# Shaping an antibody against the head-to-tail stopper

The target is the head-to-tail stopper: MVADYAGEPLYPGDLVNYPSRQGNGVRASDAIVRRTYFVRVEGRKFPMLKVQPTGTDSRSEKPRKTLRAEHVAATHVRLLRSNVTGEQDEGK

The starting antibody Fv, numbered sequentially along each chain: VH: QVQLVQSGAEVKKPGASVKVSCKASGYTFTDYYINWVRQAPGQGLEWMGEIDLEDGDTYYDEKFQGRVTMTRDTSISTAYMELSRLRSDDTAVYYCARSGLIVYLSIDYWGQGTTVTVSS VL: DIQMTQSPSFLSASVGDRVTITCRASQSIPSHLAWYQQKPEKAPKRLIYKASSLASGVPSRFSGSGSGTEFTLTISSLQPEDFATYYCQQGYVAPLTFGQGTKLEIK

Modelled complex:
């Protein structure tokens, strides 16, 4: 199971908050989960996410300029809202 | 209209490599993933891996890790899958297949398939 | 990895029958399940996504249901063109995985 640090299940399409490195600091940044997966380290599975930043950050009213998708440990994020994207892969 | 057109059939000997191409049209190429799925004769579907066409990021099934490489050339809207150190049990039809970037990871369009035969 | 197990593996039915195919996941995948139809020597075709949403152009006699670990595909009145092999696929976590398939034949 891929879950946040509090044990809440995470799914593609969920809105999460994750620590992002921005310049010389770290911000709490909002992102949409693109993918959930595991990496295997010495036989143990560690839950991971590929996330798409939304541009909303904890200490900035301004959107960040680079919204590149990032890989983060699932245990380092907090679920904000489930299924915020709906049916995105079918509308096109 | 969405189309995925794959390269033609290949006959290979054990130990060789094969590279299958998948040319996309009818949509914005980099807005999607391409999945590679194979099917041995008389068998079911086997997912091999995916490539995020936006940034080239890949995820491979462990069964193929070390033997498979998935790439893309965004300038010609083409994805590639290369499988090395071929063995007879790699004989299969190989499909490229499109899925969205987000939500439910289902495959909406499939290429026509490329038959790869590996025989001594 | 999440294993997907279909049942039955083989099904014989007549035109007009109602048929049901079951897919079971080895762990919860809420609604992240798709169903595909494959005819001989053809690429698969998506029928259902998100467990119960009908894909564009798919006849309404096809329906999907379920959540979590158990899912069903139902064909309400079997037509001659429905004889094919059916696969489920989980879309929750990579590696994406398919069921072993259900071959639906006449009679």
């Amino acid at each position: 199971m891929v879950a946040d640090y509090a044990g809440e299940p995470l799914y593609p399409g969920d809105l999460v908050n994750y620590p992002s490195r921005q310049g010389n600091g770290v911000r709490a940044s909002d992102a949409i989960v693109r993918r959930t997966y595991f990496v295997r380290v010495e036989g143990r599975k560690f839950p991971m996410l590929k996330v798409q930043p939304t541009g909303t950050d904890s200490r900035s009213e301004k959107p960040r300029k680079t919204l590149r998708a990032e890989h983060v440990a699932a245990t380092h994020v907090r679920l904000l809202r489930s299924n915020v994207t709906g049916e995105q892969d079918e509308g096109k | 209209q969405v189309q995925l057109v794959q390269s033609g059939a290949e006959v290979k000997k054990p130990g060789a490599s094969v590279k299958v191409s998948c040319k996309a049209s009818g949509y914005t190429f980099t807005d999607y993933y391409i999945n590679w799925v194979r099917q041995a004769p008389g068998q079911g579907l086997e997912w091999m891996g995916e490539i995020d066409l936006e940034d080239g990021d890949t995820y491979y099934d462990e069964k193929f890790q070390g033997r498979v490489t998935m790439t893309r050339d965004t300038s010609i809207s083409t994805a590639y899958m290369e499988l090395s150190r071929l063995r007879s049990d790699d004989t299969a039809v190989y499909y490229c297949a499109r899925s969205g970037l987000i939500v439910y990871l289902s495959i909406d369009y499939w290429g026509q398939g490329t038959t790869v035969t590996v025989s001594s | 990895d999440i294993q997907m197990t279909q049942s039955p593996s083989f099904l014989s039915a007549s035109v007009g029958d109602r048929v049901t195919i079951t897919c079971r996941a080895s762990q919860s995948i809420p609604s992240h399940l798709a169903w595909y139809q494959q005819k001989p020597e053809k690429a698969p075709k998506r029928l259902i996504y998100k467990a119960s949403s009908l894909a564009s152009g798919v006849p309404s006699r096809f329906s999907g249901s379920g959540s979590g670990t158990e899912f069903t595909l139902t064909i309400s009145s079997l037509q001659p063109e429905d004889f094919a092999t059916y696969y489920c696929q989980q879309g929750y976590v990579a590696p994406l995985t398919f069921g072993q398939g259900t071959k639906l034949e006449i009679k």

Every structure here is a prediction, and every effect on binding is computed from those structures rather than measured.

## The heavy-chain loops and their light-chain neighbors

The first mutant makes two heavy-chain swaps in CDR-H3, V to K at position 103 and L to R at position 105. Predicted binding is essentially unchanged. The lysine keeps valine's contact with target G86 and extends to Q88 and D89, while the arginine rests against target P12 instead of R35. The rearranged contacts bring no clear gain, so the starting design remains the incumbent, the best so far and the base for the next mutant.

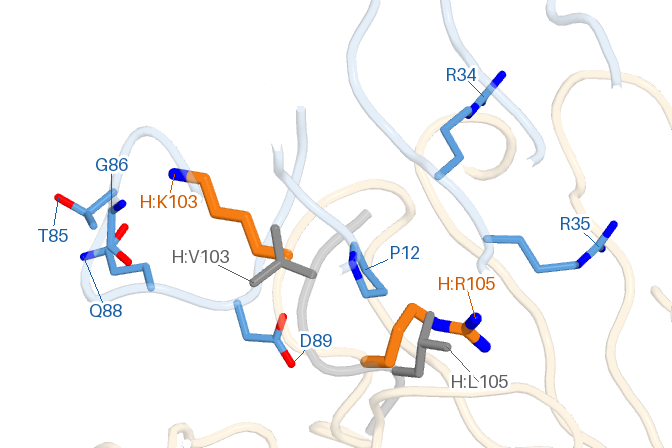
Heavy-chain V to K at position 103 and L to R at position 105, with old side chains in gray, new ones in orange and target residues, including P12, R35, G86, Q88 and D89, in blue. The close-ups each come from a single predicted structure, whose polar contacts are dashed; only those that persist from model to model count as bonds in the text.

In light-chain CDR-L2, K to N at position 50 is predicted to diminish binding. The lysine only grazes target E87, and the asparagine cannot be placed reliably, so the contacts say little. Losing a positive charge near an acidic stretch of the target is a plausible cause. The lysine stays.

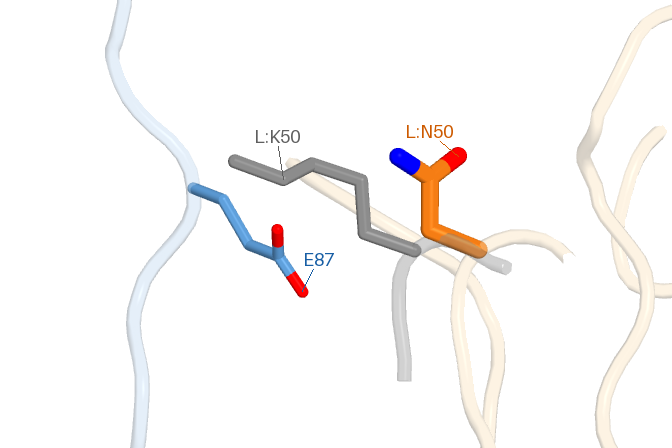
Light-chain K to N at position 50, shown with target E87.

Next comes G to Y at position 91 in light-chain CDR-L3, and predicted binding is improved. Glycine, with no side chain, makes only a glancing contact with target P12. Tyrosine lies against target E87 and hydrogen-bonds to it, which probably helps anchor that acidic loop. Nearby, light-chain L96 picks up a contact with target R35. This mutant becomes the incumbent.

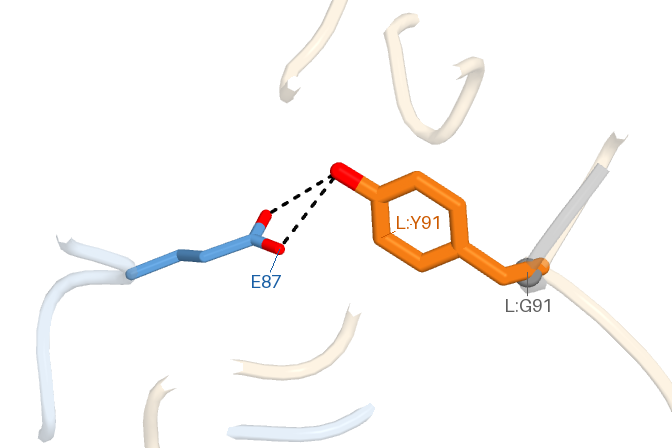
Light-chain G to Y at position 91, shown with target E87.

Swapping D to S at position 52 in heavy-chain CDR-H2 is expected to reduce affinity. The aspartate forms salt bridges with target R34 and K50, whereas the shorter, uncharged serine hardly reaches either. This basic patch appears to need a negative partner, and the aspartate is kept.

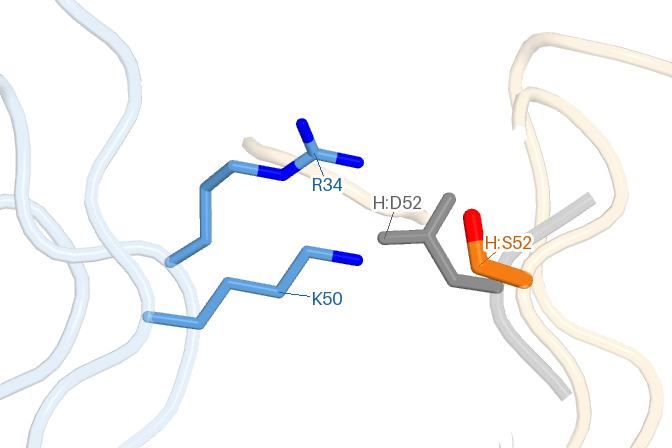
Heavy-chain D to S at position 52, shown with target R34 and K50.

## Around heavy-chain CDR-H3

The heavy-chain swap of L to T at position 105 is predicted to boost binding. In the incumbent, leucine touches target P12 and E87, and its backbone hydrogen-bonds to E87. Threonine retains only the packing against E87, but its neighbor, heavy-chain Y104, now meets target P12 and hydrogen-bonds to R35. Heavy-chain D55 also gains a salt bridge to target R34. The smaller residue may help by giving the loop room to settle, and it is carried forward.

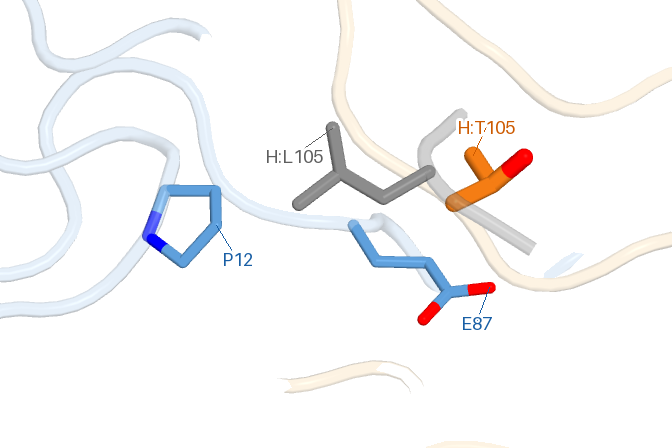
Heavy-chain L to T at position 105, shown with target P12 and E87.

One residue away, heavy-chain Y to K at position 104 is predicted to be deleterious. Tyrosine sits against target P12 and R35 and hydrogen-bonds to the latter. With lysine, these contacts give way to a backbone-to-backbone hydrogen bond with target R34. A flexible, positive side chain is probably a poor substitute for a ring beside these arginines, so the incumbent stands.

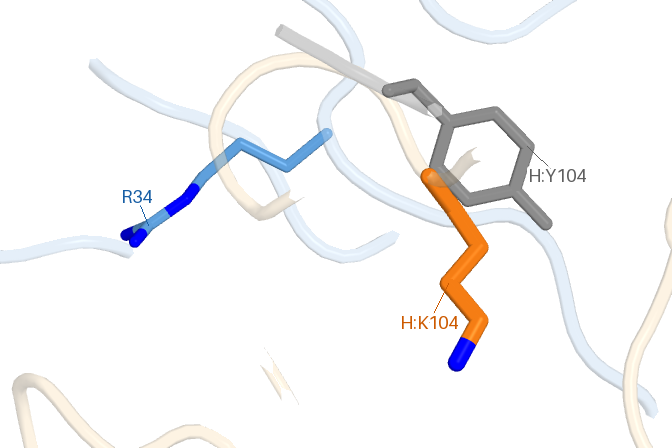
Heavy-chain Y to K at position 104, shown with target R34 and with the old binder superimposed on the new pose.

The next mutant pairs heavy-chain V to Y at position 103 with light-chain V to I at position 93, in CDR-L3. Together they are expected to enhance affinity. The tyrosine rests on target T85, where valine only skimmed T85, G86 and E87. The isoleucine keeps contact with target T36, Y37 and F38 and also reaches V2. Heavy-chain I102, meanwhile, gains a contact with target Q52 and a backbone hydrogen bond to T85. Both larger side chains may fill space better, but neither is tested alone, so the credit cannot be assigned. Both join the incumbent.

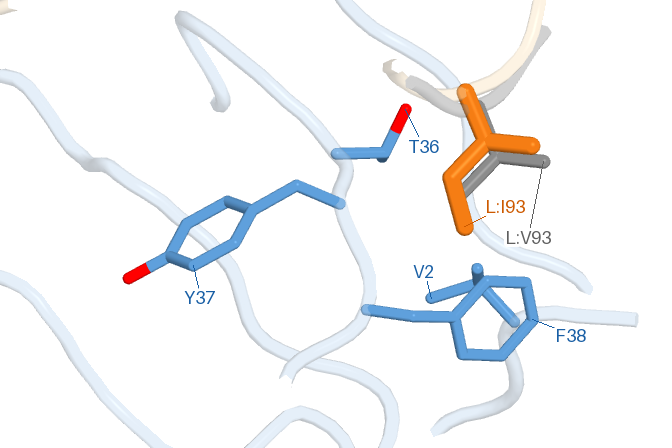
Light-chain V to I at position 93, shown with target V2, T36, Y37 and F38.

## Around light-chain CDR-L1 and CDR-L3

With P to G at position 30 in light-chain CDR-L1, predicted binding is improved. Proline leans on target Y11, which glycine scarcely touches. Elsewhere, light-chain Y92 gains packing against target P12 and T36, while heavy-chain Y59 loses a hydrogen bond to the backbone of target F38 and heavy-chain E62 loses its salt bridge to target R40. These mixed changes do not clearly explain the result, though a more flexible loop might let the light chain seat better. The glycine is kept.

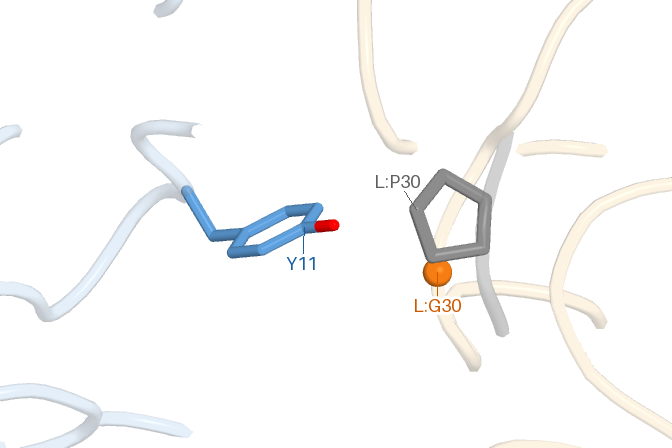
Light-chain P to G at position 30, shown with target Y11.

Light-chain Y to H at position 91 is predicted to diminish binding sharply. Histidine gives up tyrosine's hydrogen bond and packing with target E87 and, like the original glycine, merely brushes P12. Heavy-chain Y33, D55 and I102 also lose contacts with target R34. A ring alone seems insufficient here, and tyrosine's length and hydroxyl are the likely difference. The incumbent keeps its tyrosine.

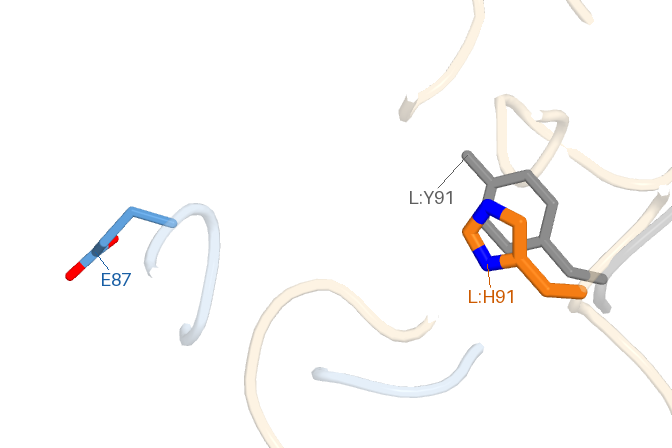
Light-chain Y to H at position 91, shown with target E87.

Combining heavy-chain I to Q at position 102 with light-chain Y to N at position 92 is expected to reduce affinity. The isoleucine fits against target R34, Q52 and T85, while glutamine makes only faint contacts in that area. The tyrosine spreads over target L10, Y11, P12 and T36 and hydrogen-bonds to the backbones of V2 and L10. Asparagine preserves just the Y11 contact and a backbone hydrogen bond to T36. Either loss could be responsible, and neither swap is adopted.

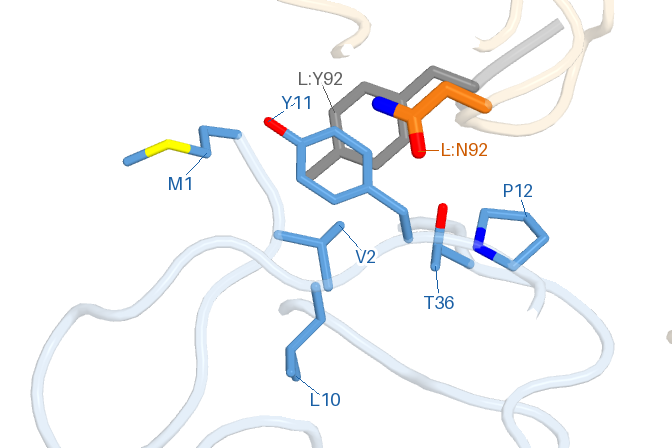
Light-chain Y to N at position 92, shown with target residues including V2, L10, Y11, P12 and T36.

Back in CDR-L1, light-chain H to F at position 32 is predicted to be roughly neutral. Both rings lie against target Y11, and phenylalanine also touches P12. The site seems to accept either ring, with no clear benefit from the added contact, so histidine remains.

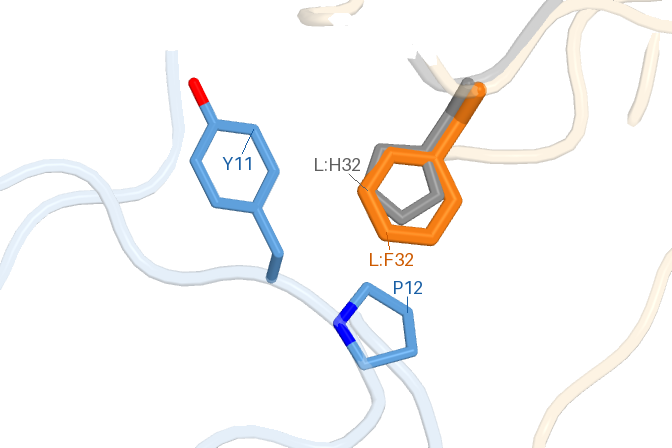
Light-chain H to F at position 32, shown with target Y11 and P12.

When the light chain takes I to R at position 93, predicted binding is greatly reduced. Arginine still contacts target T36 and F38 and touches Y37, but it loses V2. Farther off, heavy-chain Y33 and D55 lose polar contacts with target R34, and heavy-chain Y104 loses its hydrogen bond to target R35. A long, charged side chain probably fits poorly in this largely hydrophobic spot and disturbs the wider interface. Isoleucine stays.

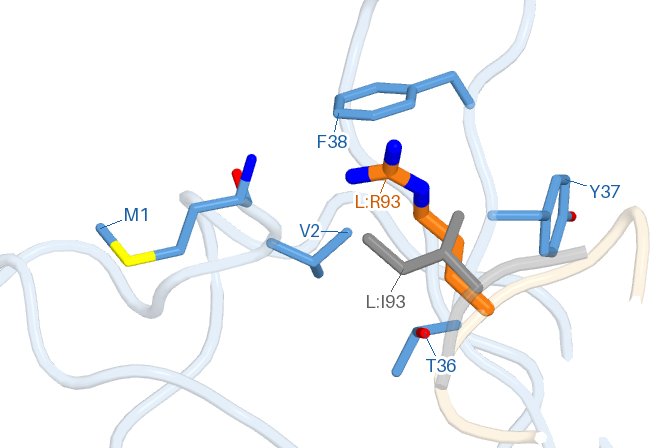
Light-chain I to R at position 93, shown with target M1, V2, T36, Y37 and F38.

## Around the target's basic patch

This mutant combines D to W at position 57 in heavy-chain CDR-H2 with Q to Y at position 27 in light-chain CDR-L1. The pair is predicted to be deleterious. Tryptophan covers target R35, Y37, K50 and H71, but forfeits aspartate's salt bridge to K50 and hydrogen bond to H71. Tyrosine touches target M1 without glutamine's hydrogen bond to its backbone. Both swaps trade specific polar interactions for packing, and either may carry the cost. The incumbent holds.

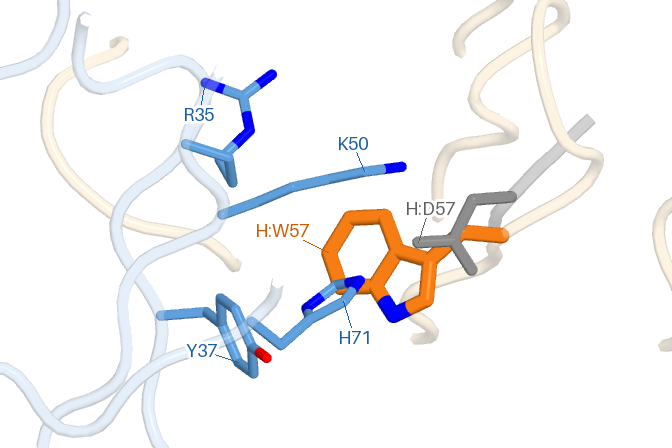
Heavy-chain D to W at position 57, shown with target R35, Y37, K50 and H71.

Heavy-chain Y to F at position 104 leaves predicted binding about the same. Phenylalanine loses the hydrogen bond and packing with target R35, yet it still rests on P12 and keeps the backbone hydrogen bonds to T85 and E87. Taken with the earlier lysine mutant, this suggests that the ring matters more than its hydroxyl. The incumbent retains tyrosine.

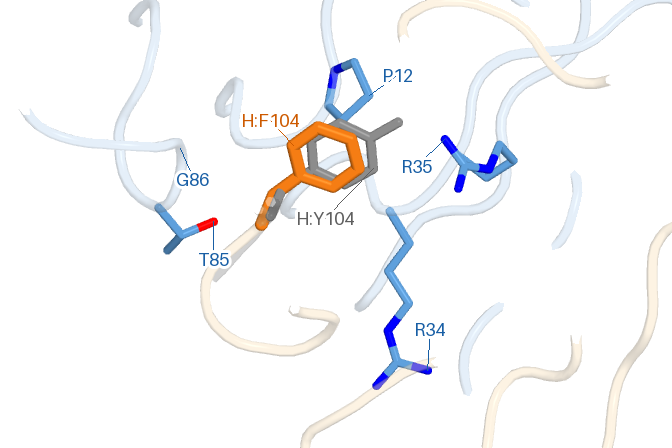
Heavy-chain Y to F at position 104, shown with target P12, R34, R35, T85 and G86.

Heavy-chain I to W at position 102, together with light-chain L to W at position 96 in CDR-L3, is expected to reduce affinity severely. The heavy-chain tryptophan only grazes target R34, Q52 and T85, where isoleucine sat closely, and the backbone hydrogen bond to T85 disappears. The light-chain tryptophan contacts target R35, as leucine did. Heavy-chain Y104 also loses its backbone pairing with target T85. The extra bulk may push CDR-H3 out of place, though neither swap can be blamed alone. Both are discarded.

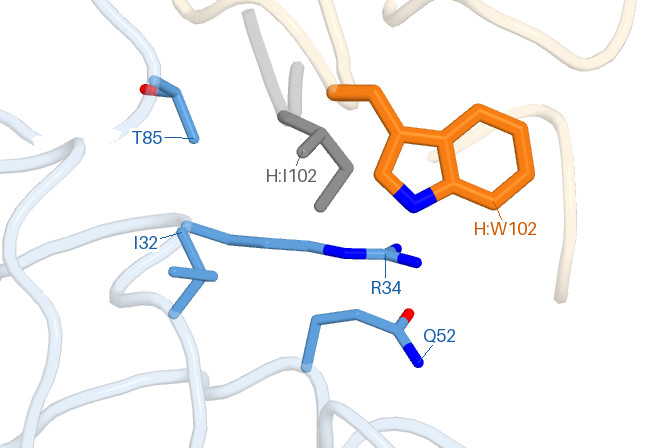
Heavy-chain I to W at position 102, shown with target I32, R34, Q52 and T85.

## The whole interface

The best design overall carries heavy-chain V to Y at position 103 and L to T at position 105, plus light-chain P to G at position 30, G to Y at position 91 and V to I at position 93. Its predicted binding is greatly improved over the start, and its interface is modelled with confidence.

Its sequence is: VH: QVQLVQSGAEVKKPGASVKVSCKASGYTFTDYYINWVRQAPGQGLEWMGEIDLEDGDTYYDEKFQGRVTMTRDTSISTAYMELSRLRSDDTAVYYCARSGLIYYTSIDYWGQGTTVTVSS VL: DIQMTQSPSFLSASVGDRVTITCRASQSIGSHLAWYQQKPEKAPKRLIYKASSLASGVPSRFSGSGSGTEFTLTISSLQPEDFATYYCQQYYIAPLTFGQGTKLEIK

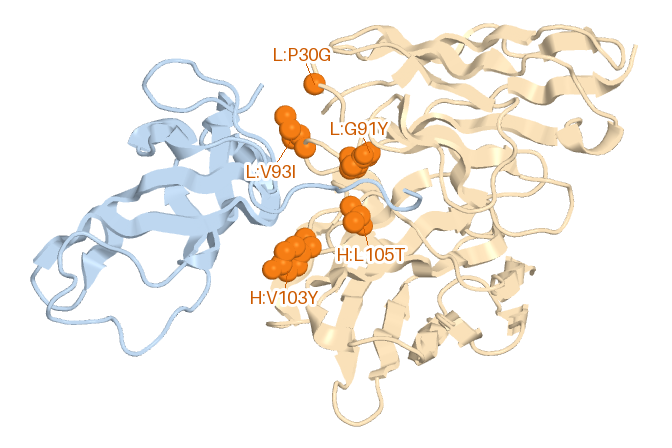
The final complex, with the target in pale blue, the binder in pale orange and the side chains that differ from the start as orange spheres.

The predictions favor a binder that complements two oppositely charged regions of the target. The basic patch of R34, R35 and K50 pairs with heavy-chain E50, D52, E54, D55 and D57, and position 52 gives the most direct evidence for keeping an acid. The target's acidic loop, with E87, D89 and E90, meets light-chain R46 and K50. It also favors tyrosine at light-chain position 91, which reaches target E87 where glycine and histidine do not.

In heavy-chain CDR-H3, the models favor an aromatic ring at position 104 and a compact threonine at 105, with I102 and Y103 resting on target T85 and the loop's backbone hydrogen-bonded to the target. On the light chain, they favor a medium-sized hydrophobic residue at position 93 and glycine over proline at 30, while histidine and phenylalanine serve about equally at 32. Heavy-chain I102 and light-chain Y92 look worth preserving, although each is changed only alongside another swap.

The predictions argue against removing charged partners, placing a positive side chain at heavy-chain 104 or light-chain 93, and putting tryptophans at heavy-chain 102 and light-chain 96 together. Touching more of the target is not enough in these models: the favored side chains suit the local chemistry and leave their neighbors room to fit.